Reading a nanobody's interface with a bacterial hemerythrin-like protein

Target, a bacterial hemerythrin-like domain-containing protein: MRHPSLILLSHDHHHGLALALRCRKQALGRIKPMGVQGLEERAKEVREFFANNLERHFQAEEEILFPLIRSYAAESHPVIEDLLKEHQRIRREMARLEEKASLAKILFDLGDLLERHIRREERELFPLFEKYAAPAEAEKIKEEVEKILAGRNPKSKI

Starting binder, a 125-residue nanobody (VHH): QVQLQESGGGLVQPGGSLRLSCAASGFTSRILVMGWFRQAPGKEREFVAASFWNFGITNYADSVKGRFTISTDNAKNTVYLQMNSLNSGDTAVYYCAAMRRGNVFFDYPEQYNYWGQGTQVTVSS

The site is mostly helical. The binder's CDR2 loop lays F52, F55 and I57 on a largely hydrophobic patch around target L68. In CDR3, V104 and F105 meet target L84, while R101 and D107 form salt bridges with target E63 and R70, respectively. Numbering runs sequentially along each chain and follows no antibody scheme. All structures and binding outcomes here are computed, not measured.

1. Q: What does N54H/N59S, in CDR2, do to the starting design? A: Predicted binding is reduced. Position 54 only grazes target K140 either way, but the shorter serine gives up N59's hydrogen bond and packing with target S71. Binder F106 also leaves target R70, and these losses may explain the decline.

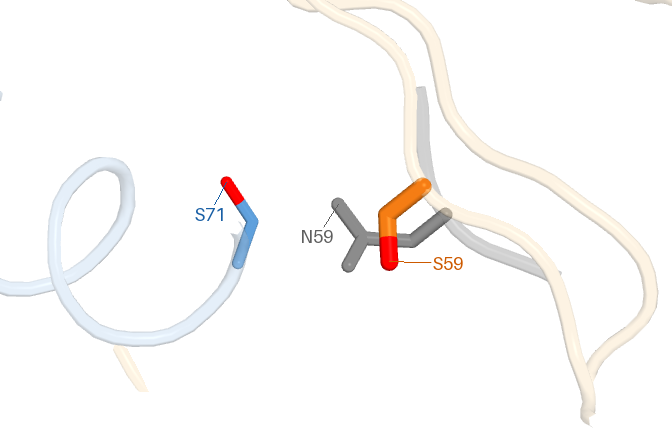
N59S beside target S71, with the old side chain gray, the new one orange and target residues blue. In every panel, a dashed line is a polar contact in that particular model; the text follows the consensus of the predictions, so the two can differ.

2. Q: How does N54G fare alone? A: Predicted binding is essentially unchanged, so the start remains the running best. Glycine, like asparagine, only brushes target K140, suggesting the side chain contributes little. A salt bridge appears between binder R30 and target E144, without evident benefit.

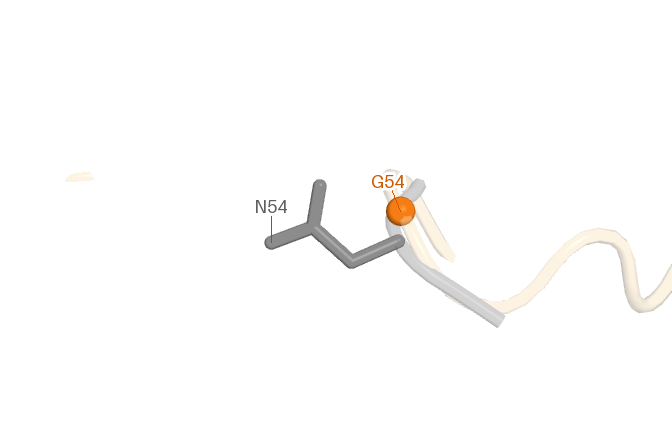
N54G, with no target residue near enough to draw.

3. Q: What about G102N/V104W in CDR3? A: This is a large predicted loss. G102 lay lightly against target E62, E63 and P67, and V104 nestled among F66, P67, I80 and L84. The variant cannot be placed reliably on the target; added bulk at either position may prevent a fit.

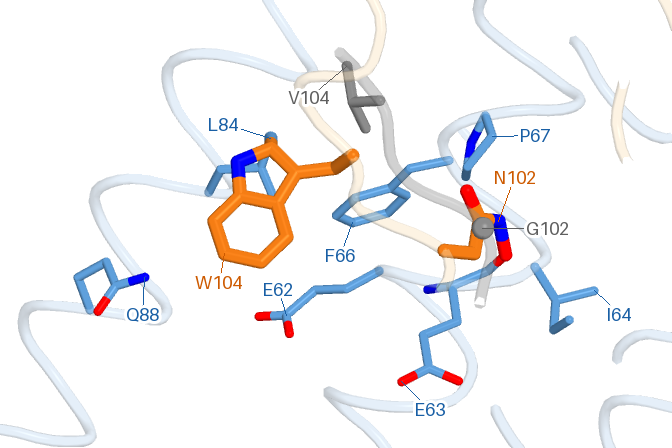
G102N/V104W amid target residues including E63, F66, P67 and L84.

4. Q: What happens with W53T/N54G in CDR2? A: Predicted binding stays about level, and the pair is not kept. Neither tryptophan nor threonine at 53 holds a steady target contact, and position 54 still just skims target K140. The large ring seems dispensable.

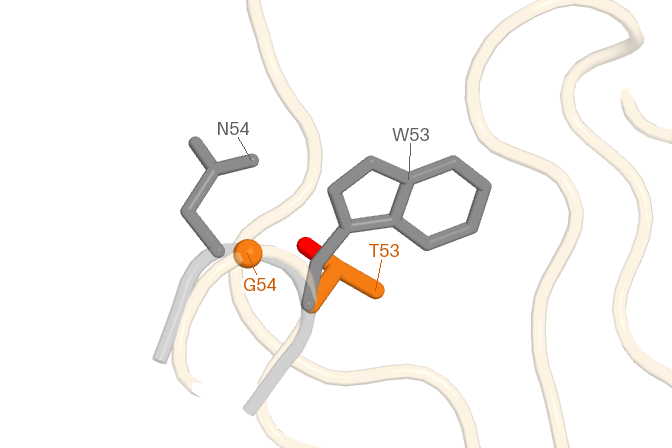
W53T/N54G, with no target residue within drawing range.

5. Q: And W53T/I57V, in the same loop? A: Predicted binding is improved, making this the running best. Position 53 still makes no lasting contact. The smaller valine keeps isoleucine's packing on target L68 and Y72 but drops E137, perhaps fitting the hydrophobic patch more comfortably, though I57V is never tested alone. Binder R30 comes near the like-charged target K147 and pairs with E144, a bridge that brought no gain earlier.

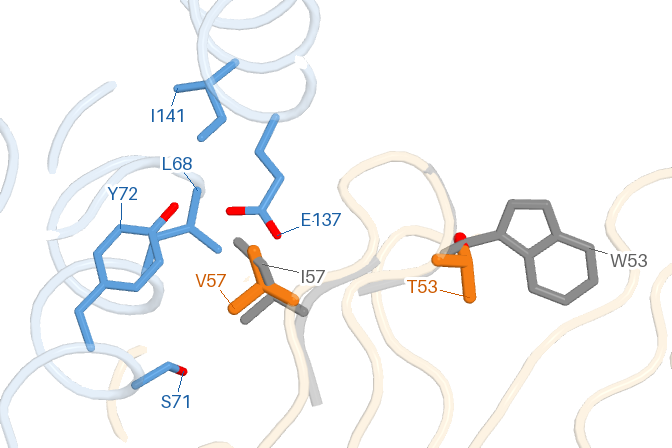
W53T/I57V with target L68, S71, Y72, E137 and I141.

6. Q: What follows from V57W/F105E, spanning CDR2 and CDR3? A: The variant is expected to be a far weaker binder. Tryptophan gains a hydrogen bond to target E137 but leaves Y72, while binder F52 and F55 lose target L68. Glutamate forfeits F105's packing on target H77, E81 and L84. Crowding in CDR2, the missing ring in CDR3, or both could be responsible.

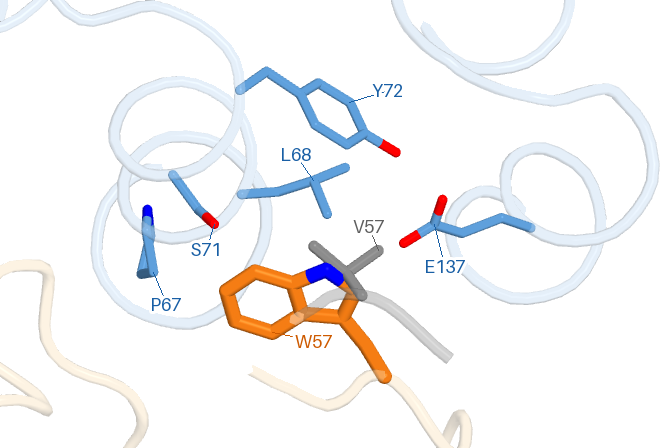
V57W among target P67, L68, S71, Y72 and E137.

7. Q: How does V104I, in CDR3, compare with the running best? A: It is predicted to bind more weakly. Both side chains rest on target F66, P67, I80 and L84, and the backbone hydrogen bond to R70 persists. The contacts do not explain the loss, though room for an extra carbon may be limited.

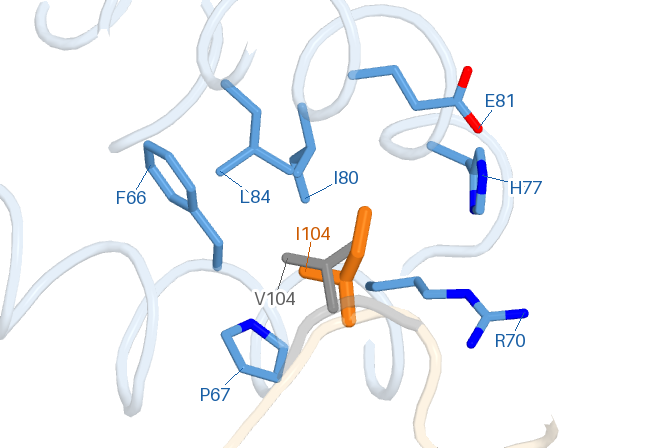
V104I with target residues including F66, P67, R70, I80 and L84.

8. Q: What does V57L/G102N do across CDR2 and CDR3? A: Predicted binding is greatly reduced. V57 sat against target L68 and Y72, and G102 shared a backbone hydrogen bond with target E63. No dependable complex emerges, as in the earlier variant containing G102N, which casts suspicion on that substitution without clearing leucine.

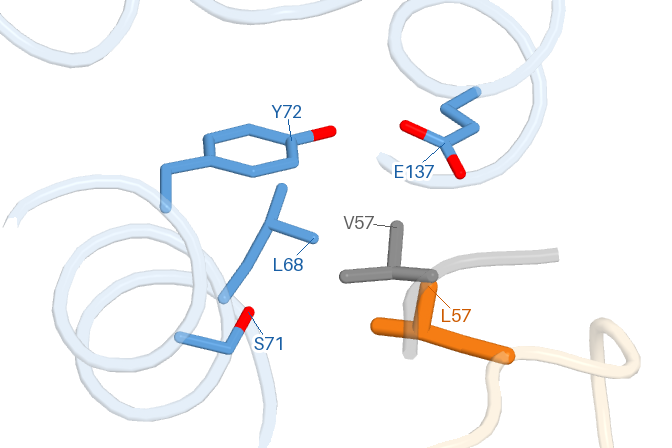
V57L near target L68, S71, Y72 and E137.

9. Q: What is the effect of N103R/D107N in CDR3? A: The result is a large predicted loss, with no trustworthy binding geometry. N103 made only glancing contacts, whereas D107 paired with target R70. Removing that negative charge while adding a positive one plausibly disfavors the approach to R70.

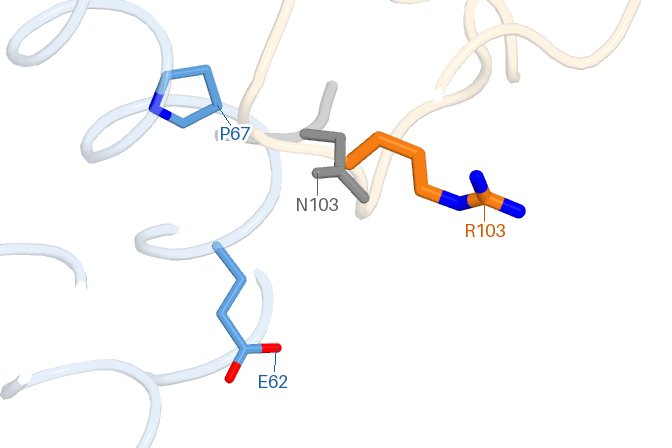
N103R beside target E62 and P67.

10. Q: How does R30L/G102T, in CDR1 and CDR3, turn out? A: It is predicted to bind far more weakly. Leucine cannot keep R30's salt bridge to target E144. Threonine presses against target E63 and P67 in place of glycine's backbone hydrogen bond, and binder R101 loses its packing on E63. A branched side chain may distort this stretch of loop.

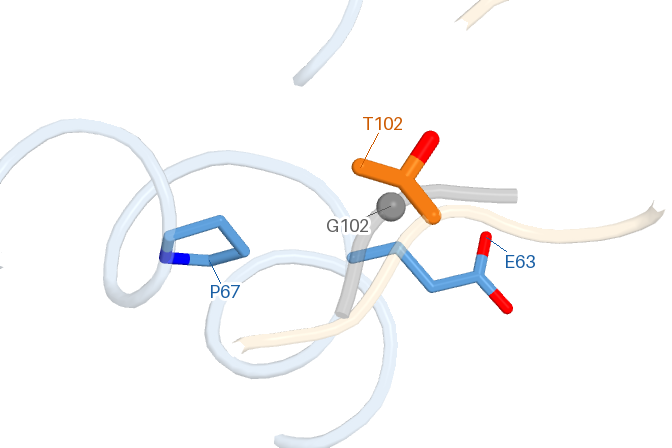
G102T next to target E63 and P67.

11. Q: What about G56F/N103G, in CDR2 and CDR3? A: Predicted binding is sharply reduced. Both positions remain marginal, 56 by target E137 and 103 by E62, E63 and P67. Elsewhere, binder N54 loses a backbone hydrogen bond to target K140, and F106 leaves target R70. Removing or adding glycine alters backbone freedom, so loop shape may be the cause.

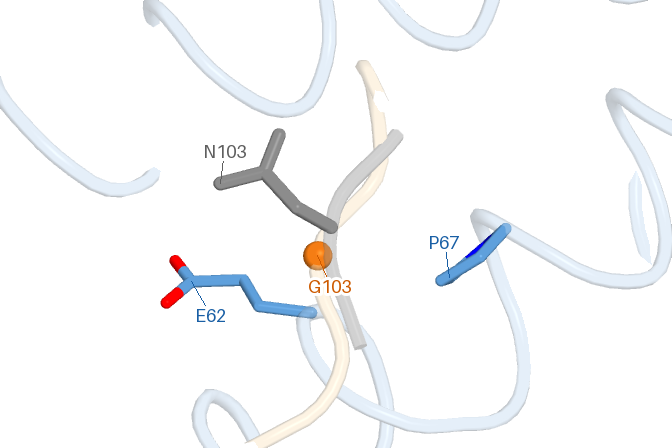
N103G near target E62 and P67.

12. Q: What comes of N54G/R101P, in the same two loops? A: It is expected to be a stronger binder and becomes the running best. Position 54 gives up its hydrogen bond to target K140, and proline still leans on target E63 without the salt bridge. Binder L32 now reaches target P67, and F52 and N59 add contacts with S71, although V104 loses target R70 and I80. Proline may stiffen CDR3 in a favorable shape, but its effect is not isolated.

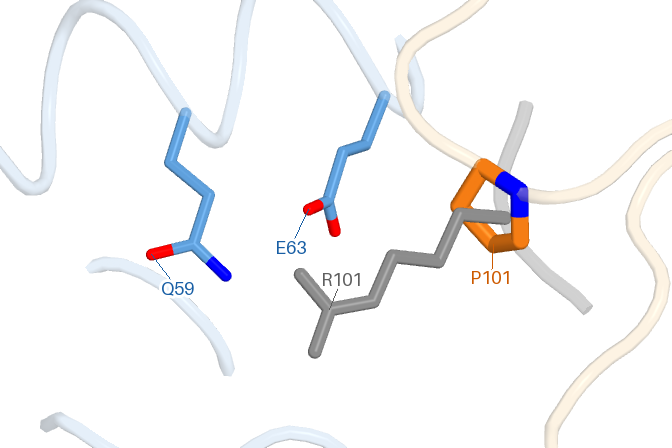
R101P beside target Q59 and E63.

13. Q: How does P101L/F105L fare in CDR3? A: This brings a large predicted loss, and the binder's placement becomes uncertain. P101 rested on target E63, while F105 spread across R70, H77, I80, E81 and L84. Leucine offers neither proline's rigidity nor phenylalanine's broad face, and either could matter.

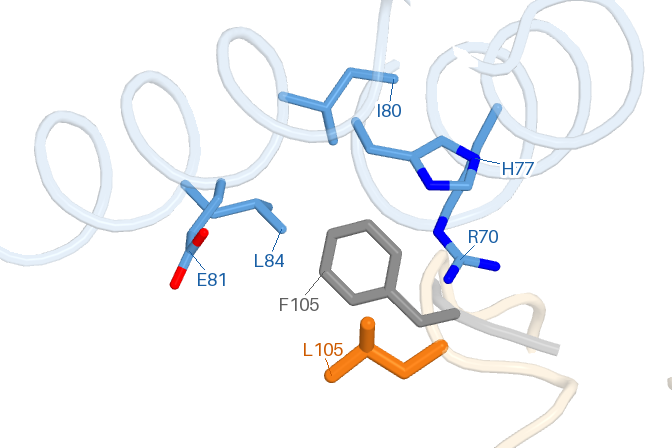
F105L among target R70, H77, I80, E81 and L84.

14. Q: What does R30Y do in CDR1? A: The variant is predicted to bind more tightly and is carried forward as the running best. Arginine's salt bridge to target E144 gives way to tyrosine packing against K155, in a loop near the target's C terminus. The ring may suit lysine's long hydrocarbon stem.

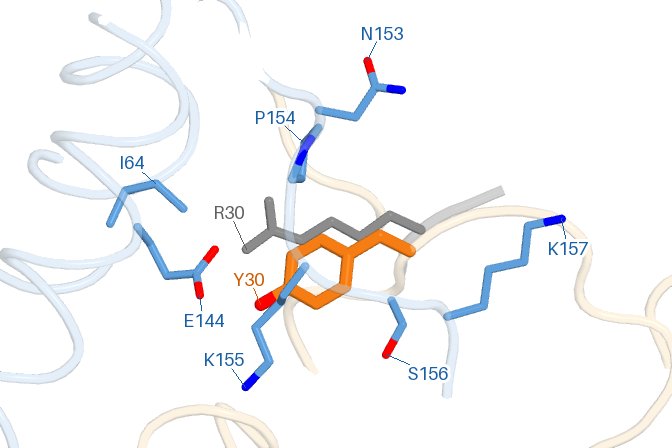
R30Y with target residues including E144, P154, K155 and S156.

15. Q: What happens with L32I/F55N, in CDR1 and CDR2? A: Predicted binding is greatly reduced. L32 touched target P67, and F55 lay among I64, L68, K140, I141 and E144. The variant has no convincing bound arrangement. A small polar amide probably fills the ring's space poorly, though L32I may contribute.

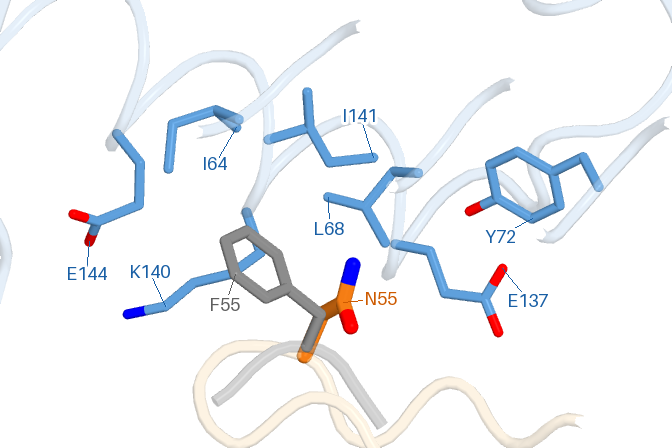
F55N, overlaid on the earlier design's pose, with target residues including I64, L68, K140, I141 and E144.

16. Q: And I31T/G102D, in CDR1 and CDR3? A: It is expected to be a far weaker binder, with no reliable modelled complex. I31 lay against target I158, and G102 skirted E62 and E63. Threonine may weaken the hydrophobic contact, while aspartate could be repelled by the two glutamates.

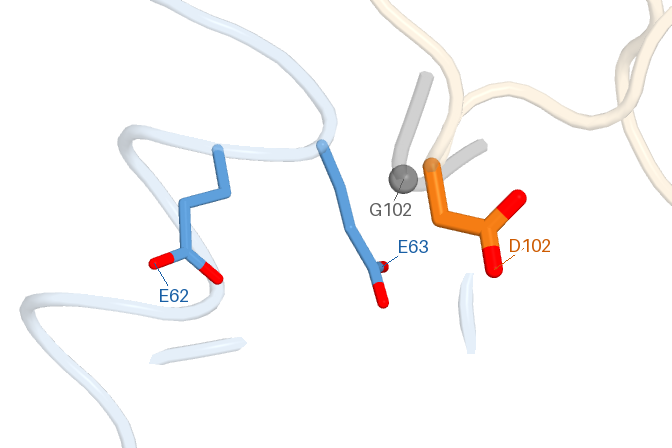
G102D, overlaid on the earlier design's pose, beside target E62 and E63.

The overall best is variant 14, which carries R30Y/W53T/N54G/I57V/R101P. It is predicted to bind far more tightly than the start, through a confidently modelled interface.

Its sequence: QVQLQESGGGLVQPGGSLRLSCAASGFTSYILVMGWFRQAPGKEREFVAASFTGFGVTNYADSVKGRFTISTDNAKNTVYLQMNSLNSGDTAVYYCAAMRPGNVFFDYPEQYNYWGQGTQVTVSS

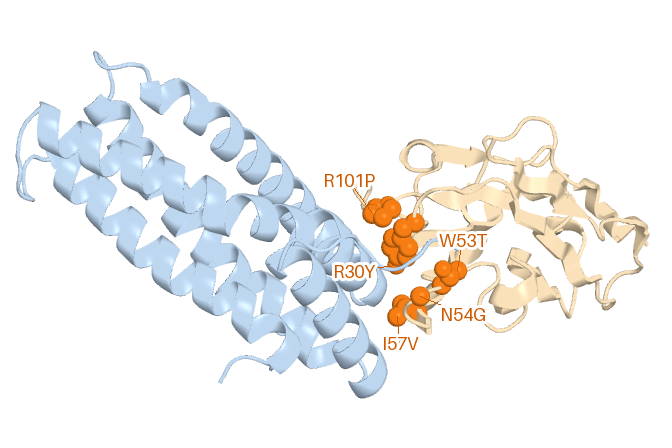
The whole final complex, target pale blue and binder pale orange, with side chains that differ from the start as orange spheres.

The predictions favor closely fitted hydrophobic packing on this target's helices. Binder F52 and F55 supply aromatic rings around target L68, and F105 supplies one across H77 to L84. Compact valines suit binder positions 57 and 104. Polar anchors come from binder N59, hydrogen-bonded to target S71, and D107, paired with target R70. In CDR1, tyrosine at 30 and hydrophobic I31 engage target K155 and I158. Proline at 101 is favored in company with glycine at 54, and position 53 needs no large ring.

The predictions argue against enlarging binder V57 or V104, replacing the rings at 55 and 105, neutralizing D107, or giving G102 a side chain. Among these warnings, only V104I rests on a single substitution; the others are inferred from pairs.